Client: An arginine stands among acidic and small side chains on the strands of this binding site. The target is an ACT domain-containing protein from Mycobacteriaceae, possibly just one domain of it, and the binder is a nanobody.

Target sequence: MERCEPHALTVEFDSSDHTQTLLRFAADLHRRRITITALSFTVPATERVRIDAEFIATGRQALTAQRTLQGRIGVLRTALRVPV

Starting nanobody: DVQLVESGGGLVQAGGSLRLSCAASGFIRFELYMYWGRQAPGKGREWVSDIDLVFGPIYYASSVKGRFTISRDNAKNTLYLQMNNLKPEDTALYYCVKSGFARYRRLKVWGQGTQVTVSS

Predicted complex (target, then binder):
Amino acid sequence: MERCEPHALTVEFDSSDHTQTLLRFAADLHRRRITITALSFTVPATERVRIDAEFIATGRQALTAQRTLQGRIGVLRTALRVPV
Amino acid sequence: DVQLVESGGGLVQAGGSLRLSCAASGFIRFELYMYWGRQAPGKGREWVSDIDLVFGPIYYASSVKGRFTISRDNAKNTLYLQMNNLKPEDTALYYCVKSGFARYRRLKVWGQGTQVTVSS
Repeated sequence: MERCEPHALTVEFDSSDHTQTLLRFAADLHRRRITITALSFTVPATERVRIDAEFIATGRQALTAQRTLQGRIGVLRTALRVPV
Repeated sequence: DVQLVESGGGLVQAGGSLRLSCAASGFIRFELYMYWGRQAPGKGREWVSDIDLVFGPIYYASSVKGRFTISRDNAKNTLYLQMNNLKPEDTALYYCVKSGFARYRRLKVWGQGTQVTVSS
């Protein structure tokens, strides 16, 4: 049985539709029943969006969320981390 | 508990160099960025350079690109700013920032800064 633990997921997007990118990210996590506990939304350049999210989930839930985002058009890279 | 302590500031003639250090003690659960900012007397804060702790990219403000180099020593938990070809307009209080998540919220931790003064 997998335990729920804190995770952080960072995603960088190639997108100029910044707000829609945020909405889609949140929807992807919500569909997986993941409760976001902290979020940072940054637009470092006109066609770049960065989202950093902390959430509580099982390792399987977190990995599935990462894989779902990796398959979306416009996702440049992802990093999934657990507490050190 | 995270603390940041900057050092390496001082008085230097134009064209000179200084190396700033930012020693971090303690941890943020999920670190995101470390960066240098500066504040000249009577002016607002200016972002100088950052290092993305997740993906690794380094960025510079256009006013310092080519002259300043940010680097990090993970073993010492220390961020550096090598400043070359200093100009009087670089005179400022230089401070470092670490950003990350801590127990259900995003956290930024600021150092108190180190003064750099460049004489003409």

How do they meet?

Consultant: Every structure and binding outcome here is a computer prediction, not a measurement. With each chain numbered sequentially, that arginine is target Arg50. It forms a salt bridge with binder Asp52 and a hydrogen bond with binder Tyr33. Around it, the nanobody lays aromatic rings on the target: Phe30 from CDR1, Phe55 from CDR2, and Phe101 and Tyr104 from CDR3. All mutations are in the binder.

Client: What does Glu31Trp do in CDR1?

Consultant: The modelled interaction gets much weaker. Glu31 hydrogen-bonds through its backbone to target Arg81, while the variant has no reliable bound arrangement. Tryptophan has the same backbone, so that contact alone does not explain the loss.

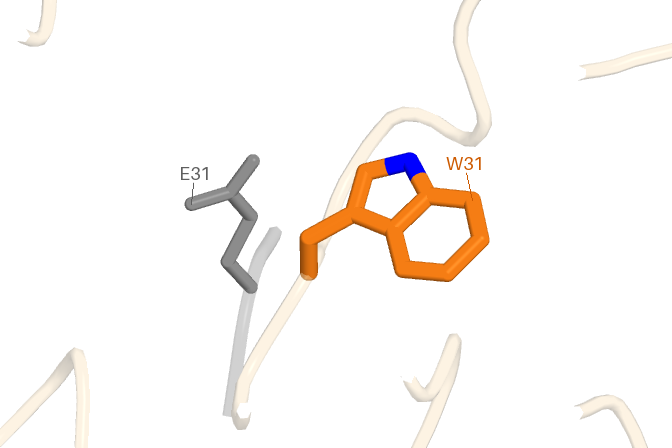
Glu31Trp, with the old side chain gray and the new one orange; target residues, blue in close-ups, are too distant to appear here. Only one of the repeated predictions is pictured each time, with dashes for its possible hydrogen bonds; the text goes by what most predictions agree on, which may be fewer bonds.

Client: And Phe55Asp, in CDR2?

Consultant: It is predicted to diminish binding greatly. Phe55 rests against target Thr10, Arg77, Thr78 and Ala79, and with aspartate the nanobody cannot be placed with confidence. A small charged group probably cannot replace the ring's broad cover, even with an arginine nearby.

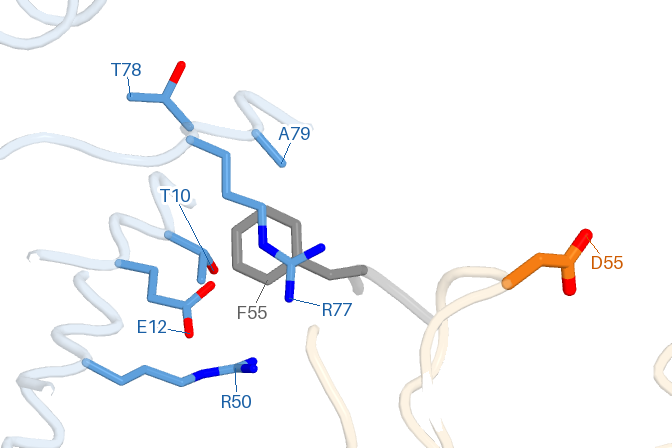
Phe55Asp laid onto the earlier design's pose, with target Thr10, Glu12, Arg50, Arg77, Thr78 and Ala79.

Client: How does Phe30Tyr/Leu32Val fare in CDR1?

Consultant: The modelled interaction becomes far weaker. Phe30 nestles among target Pro6, His7, Ala8, Glu54, Arg81, Val82 and Pro83, and Leu32 touches target Asp52. Adding a hydroxyl to one and shortening the other leaves no convincing complex, and this variant cannot separate their effects.

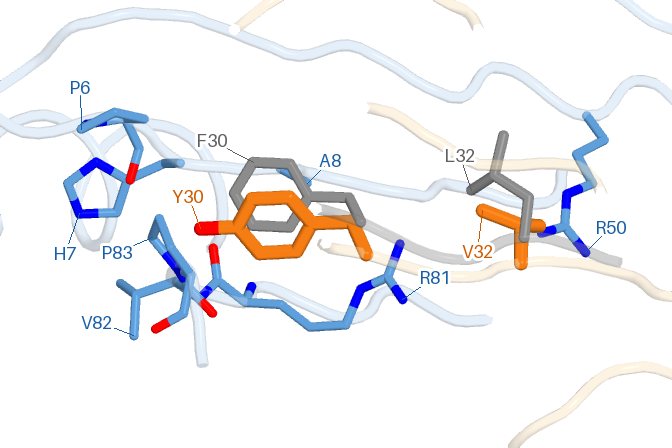
Phe30Tyr/Leu32Val laid onto the earlier design's pose, with target Pro6 to Ala8, Arg50 and Arg81 to Pro83.

Client: What about Phe101Arg, in CDR3?

Consultant: Predicted binding diminishes sharply. Phe101 lies across target Ala38, Leu39, Asp52, Ala53 and Glu54, whereas arginine yields no dependable placement. The acids might seem to invite a positive charge, but the patch apparently prefers a flat, nonpolar ring.

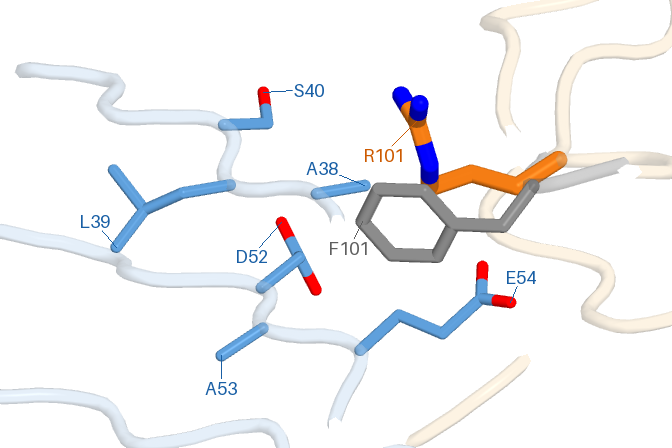
Phe101Arg, with target Ala38 to Ser40 and Asp52 to Glu54.

Client: What happens with Phe30Tyr/Arg105Ala?

Consultant: The modelled interaction gets much weaker, with no trustworthy bound structure. Arg105, in CDR3, only grazes target Thr37, Ala38 and Glu54. Suspicion falls more on the closely surrounded Phe30, though neither mutation is isolated here.

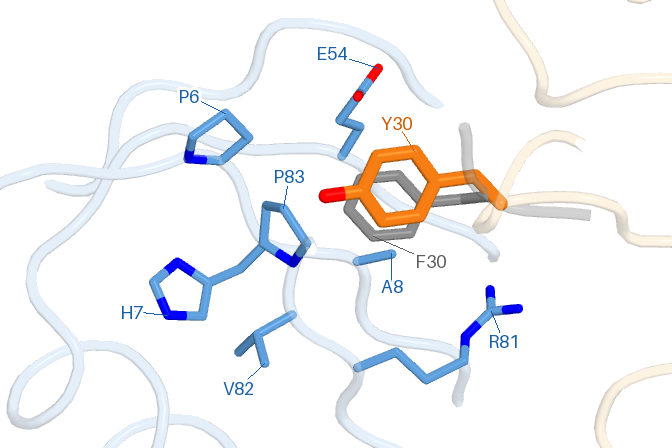
Phe30Tyr, with target Pro6 to Ala8, Glu54 and Arg81 to Pro83.

Client: And Arg105Gly alone?

Consultant: Predicted binding is about unchanged. Glycine just brushes target Ala38, and binder Tyr104 loses its packing against target Thr37 and Ile56. The arginine side chain seems dispensable, but removing it gains nothing, so the starting nanobody remains the best design so far.

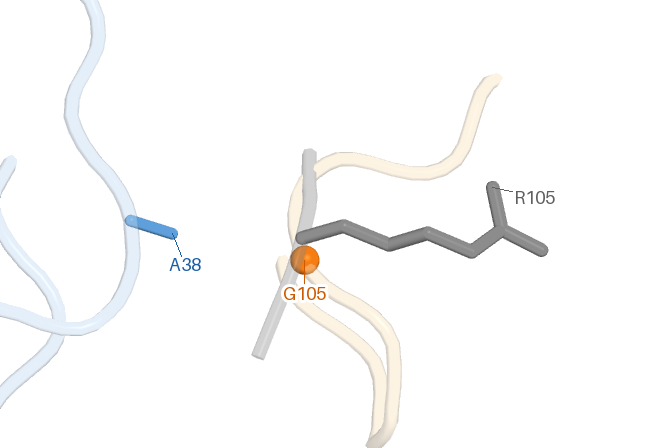
Arg105Gly, with target Ala38.

Client: What does Tyr104Thr do next door?

Consultant: It is predicted to diminish binding. Tyrosine reaches target Thr37 and Ile56, while threonine keeps no lasting contact, probably because it is too short.

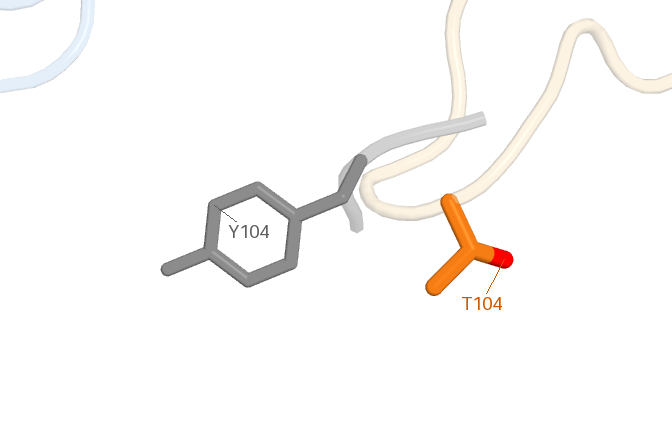
Tyr104Thr, with the old binder laid onto the new pose and no target residue near enough to draw.

Client: How about Ile58Thr, in CDR2?

Consultant: The modelled interaction gets stronger. Neither side chain holds a steady contact with the target, so the contacts do not explain why the smaller, more polar one helps. Thr58 is carried forward in the best design so far.

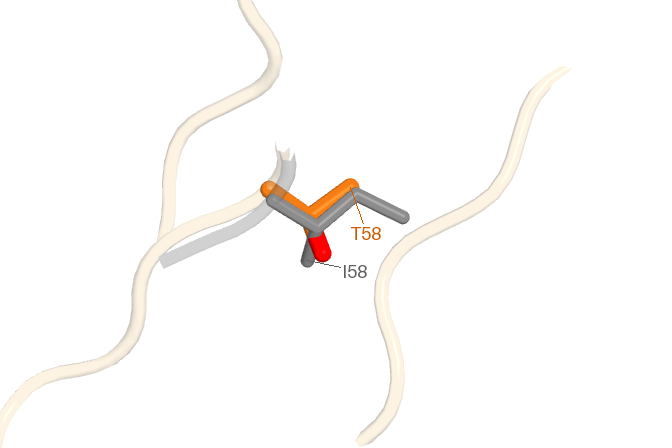
Ile58Thr, with no target residue near enough to draw.

Client: On that background, what does Phe30Tyr do by itself?

Consultant: It is predicted to diminish binding severely. Phenylalanine sits between the target stretches Pro6 to Ala8 and Arg81 to Pro83, and tyrosine gives no reliable complex. The added hydroxyl is enough to cause the loss in this background, perhaps because it needs room and a partner that the loop does not offer as it lies here.

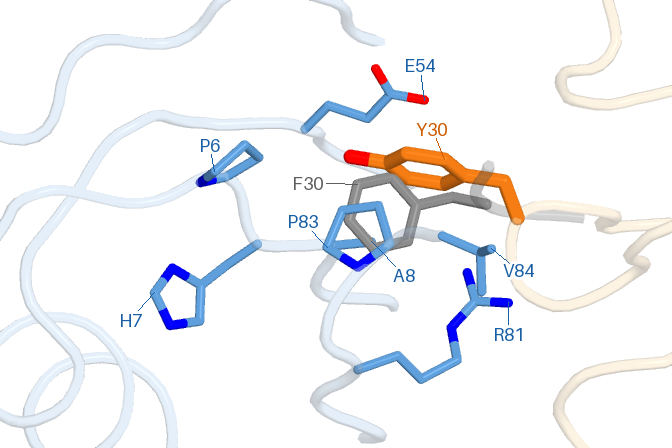
Phe30Tyr, with target Pro6 to Ala8, Glu54, Arg81, Pro83 and Val84.

Client: And Asp52Glu, in the binder's CDR2?

Consultant: The modelled interaction becomes far weaker. The aspartate pairs with target Arg50, and with glutamate the nanobody's position is uncertain. Since the charge is the same, the salt bridge probably depends on side-chain length.

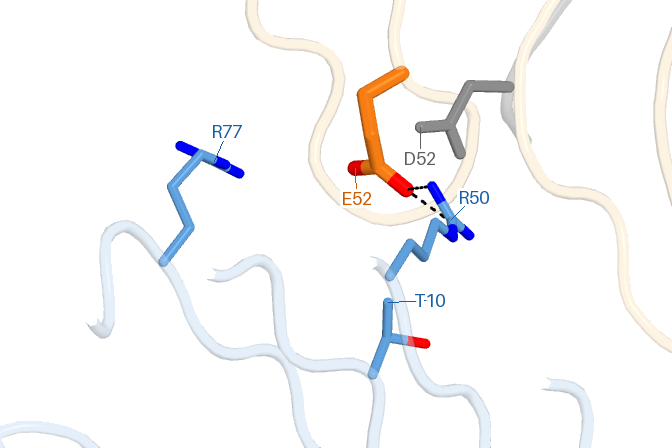
Binder Asp52Glu, with target Thr10, Arg50 and Arg77.

Client: What comes of Glu31Arg?

Consultant: Predicted binding diminishes greatly. The backbone hydrogen bond to target Arg81 gives way to an unsettled complex. Repulsion from that arginine could contribute, but neutral tryptophan also does badly, so losing the acid or adding bulk fits both variants better.

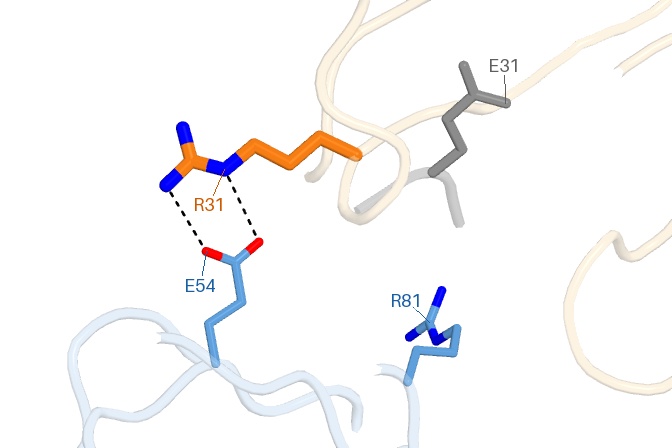
Glu31Arg, with target Glu54 and Arg81.

Client: What about Arg106Tyr, in CDR3?

Consultant: It is predicted to boost binding. Arginine both hydrogen-bonds to and leans on target Ser40, while tyrosine keeps only the packing. Elsewhere, binder Pro57 comes to rest on target Arg77. A neutral ring may suit this spot better than a flexible charge. Tyr106 joins Thr58 in the best design so far.

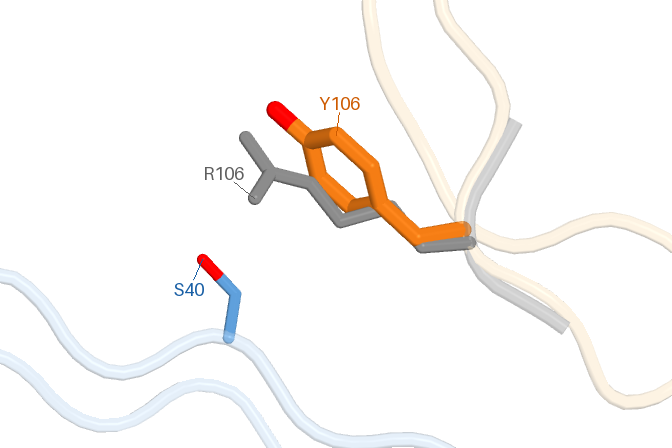
Arg106Tyr, with target Ser40.

Client: How does Tyr104Leu fare?

Consultant: The modelled interaction gets much weaker. Tyr104 here lies against target Thr37 and Ile56 and makes a backbone hydrogen bond to target Glu54, while leucine holds no steady contact. Together with the threonine result, this suggests that the ring's reach or shape matters more than greasiness alone.

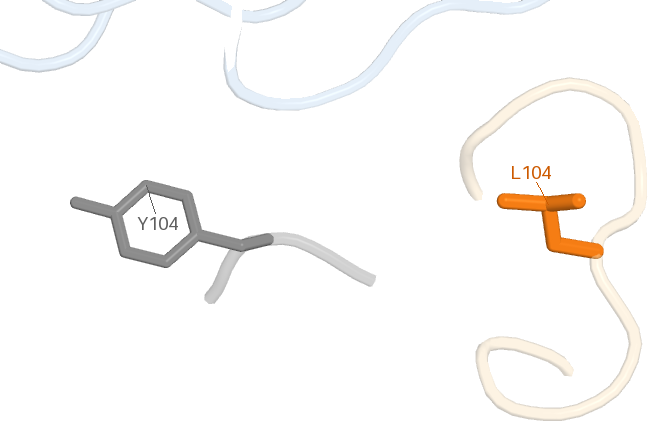
Tyr104Leu, with the old binder laid onto the new pose and no target residue near enough to draw.

Client: And Phe30Tyr/Lys108Gln?

Consultant: The pair is predicted to diminish binding sharply, leaving no credible bound arrangement. Lys108, in CDR3, has no regular target contact to lose. Tyr30 is the likelier cause given its earlier effect alone, though Gln108 is not tested separately.

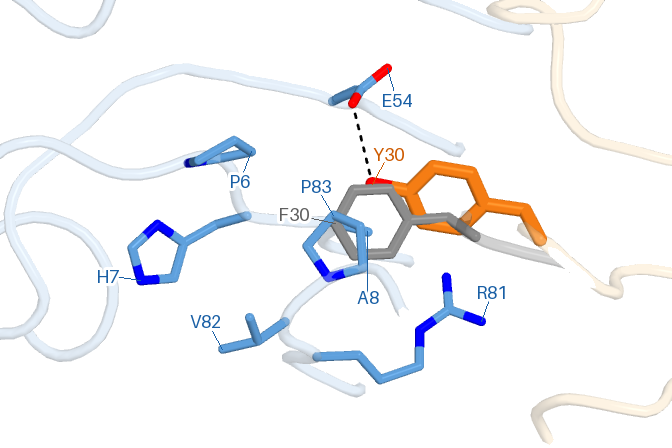
Phe30Tyr, with target Pro6 to Ala8, Glu54 and Arg81 to Pro83.

Client: What happens with Val54Ile/Tyr106Arg?

Consultant: The modelled interaction becomes far weaker. Val54, in CDR2, touches target Thr10 and Tyr106 touches target Ser40, but the variant cannot be placed reliably. Restoring Arg106 undoes a gain, yet the earlier design with that arginine still forms a defined complex. That points to isoleucine, whose extra carbon may crowd the contact.

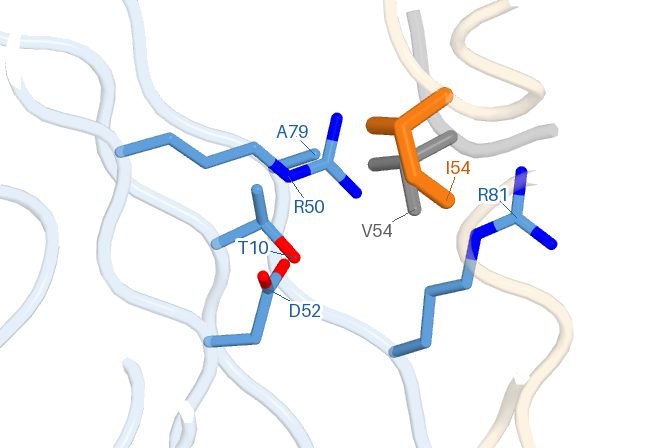
Val54Ile, with target Thr10, Arg50, Asp52, Ala79 and Arg81.

Client: What does Arg105Gly do now that Tyr106 is beside it?

Consultant: The modelled interaction holds about level. Light contact with target Ala38 remains, and binder Phe55 gains packing against target Arg50. Meanwhile binder Pro57 leaves target Arg77, and binder Tyr104 loses its contacts with target Thr37 and Glu54. The mutation is not kept.

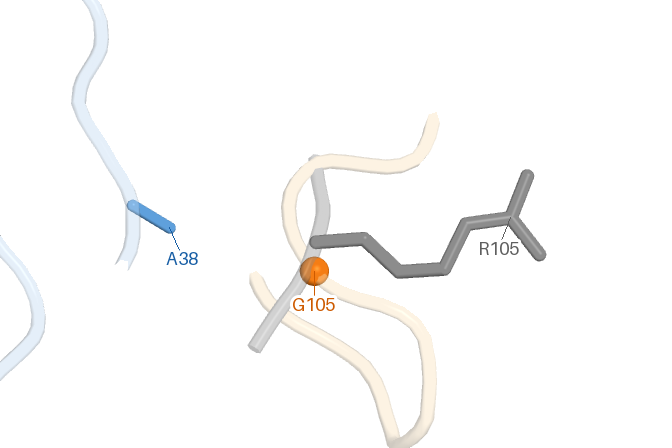
Arg105Gly, with target Ala38.

Client: How about Ile28Phe/Phe30Tyr, in CDR1?

Consultant: Predicted binding stays about the same. Tyr30 keeps the phenylalanine's contacts except target Pro83 and adds a hydrogen bond to the backbone of target Pro6. Binder Val54 gains target Arg81, while binder Arg29 loses target Pro83. So tyrosine can fit. Phe28 may help by adjusting the loop, but neither it nor Ile28 steadily touches the target, so that is conjecture. The pair is not carried forward.

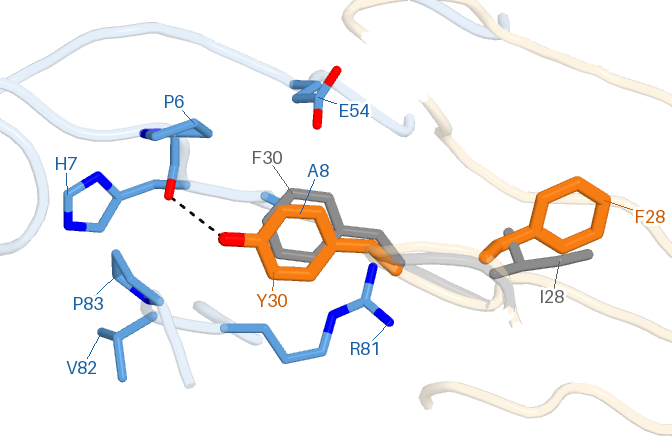
Ile28Phe/Phe30Tyr, with target Pro6 to Ala8, Glu54 and Arg81 to Pro83.

Client: And Leu32Val alone?

Consultant: It is predicted to diminish binding greatly. Leucine sits against target Asp52, whereas valine only skims that residue and target Arg50 and Arg81. Binder Arg29, Pro57 and Phe101 also lose target Pro83, Arg77 and Leu39, respectively. The shorter side chain seems to loosen the fit across all three loops.

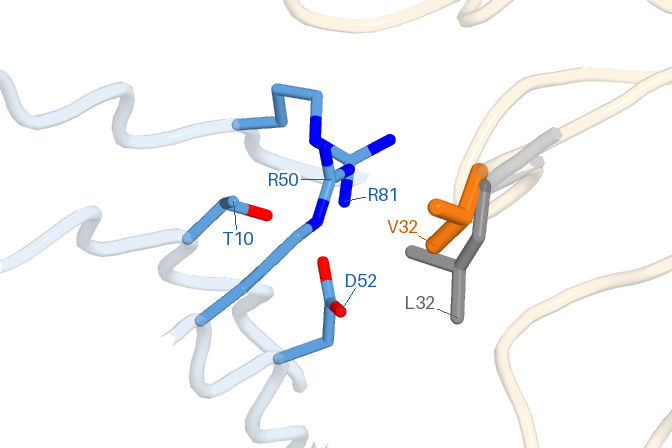
Leu32Val, with target Thr10, Arg50, Asp52 and Arg81.

Client: What does Tyr33Ser/Pro57Gly do?

Consultant: The modelled interaction gets stronger, and both mutations are kept. Tyr33, in CDR1, has no steady target contact by this stage, and serine makes none. In CDR2, glycine gives up the proline's contact with target Arg77. Binder Phe55 now reaches target Glu12, although binder Asp52 also comes close to that like charge. A more flexible CDR2 may settle better, but neither mutation can be credited alone.

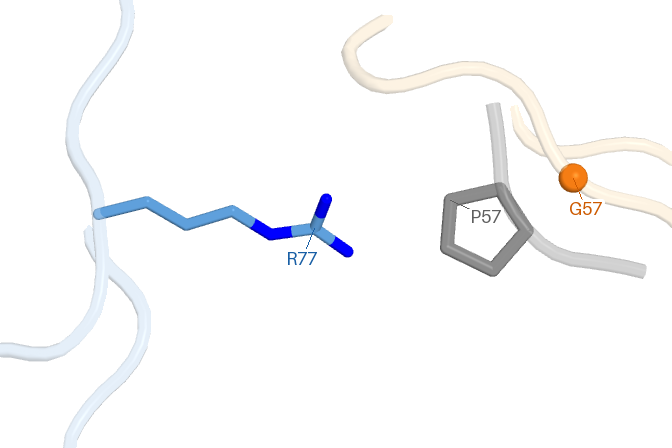
Pro57Gly, with target Arg77.

Client: Which design is best overall?

Consultant: The one carrying Tyr33Ser/Pro57Gly/Ile58Thr/Arg106Tyr. Its modelled interaction is far stronger than the starting nanobody's, and its interface is predicted with moderate confidence.

Final nanobody: DVQLVESGGGLVQAGGSLRLSCAASGFIRFELSMYWGRQAPGKGREWVSDIDLVFGGTYYASSVKGRFTISRDNAKNTLYLQMNNLKPEDTALYYCVKSGFARYRYLKVWGQGTQVTVSS

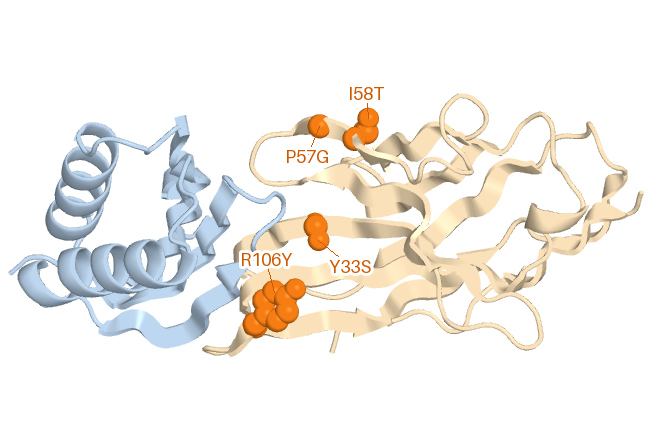
The whole final complex, with the target pale blue, the binder pale orange and the side chains that differ from the start as orange spheres.

Client: So what does this target want from a binder?

Consultant: The predictions favor aromatic rings spread over its strands: binder Phe30 between target Pro6 and Pro83, Phe55 over target Thr10 and Arg77 to Ala79, Phe101 over target Ala38 and Ala53, and Tyr104 against target Thr37 and Ile56. Between the rings they favor closely matched sizes, with binder Asp52 pairing with target Arg50, Leu32 reaching target Asp52, and Val54 on target Thr10. Binder Glu31 is also best retained.

The predicted gains come around that core, from tyrosine at binder position 106, threonine at 58, and serine at 33 together with glycine at 57. Binder position 105 tolerates glycine without benefit.

The predictions argue against charges in place of binder Phe55 or Phe101, smaller nonaromatic residues at 104, and tryptophan or arginine at 31. They also disfavor seemingly mild swaps at binder positions 32, 52 and 54. At binder position 30, phenylalanine is the safer choice, since tyrosine holds level only in the variant that also carries Phe28.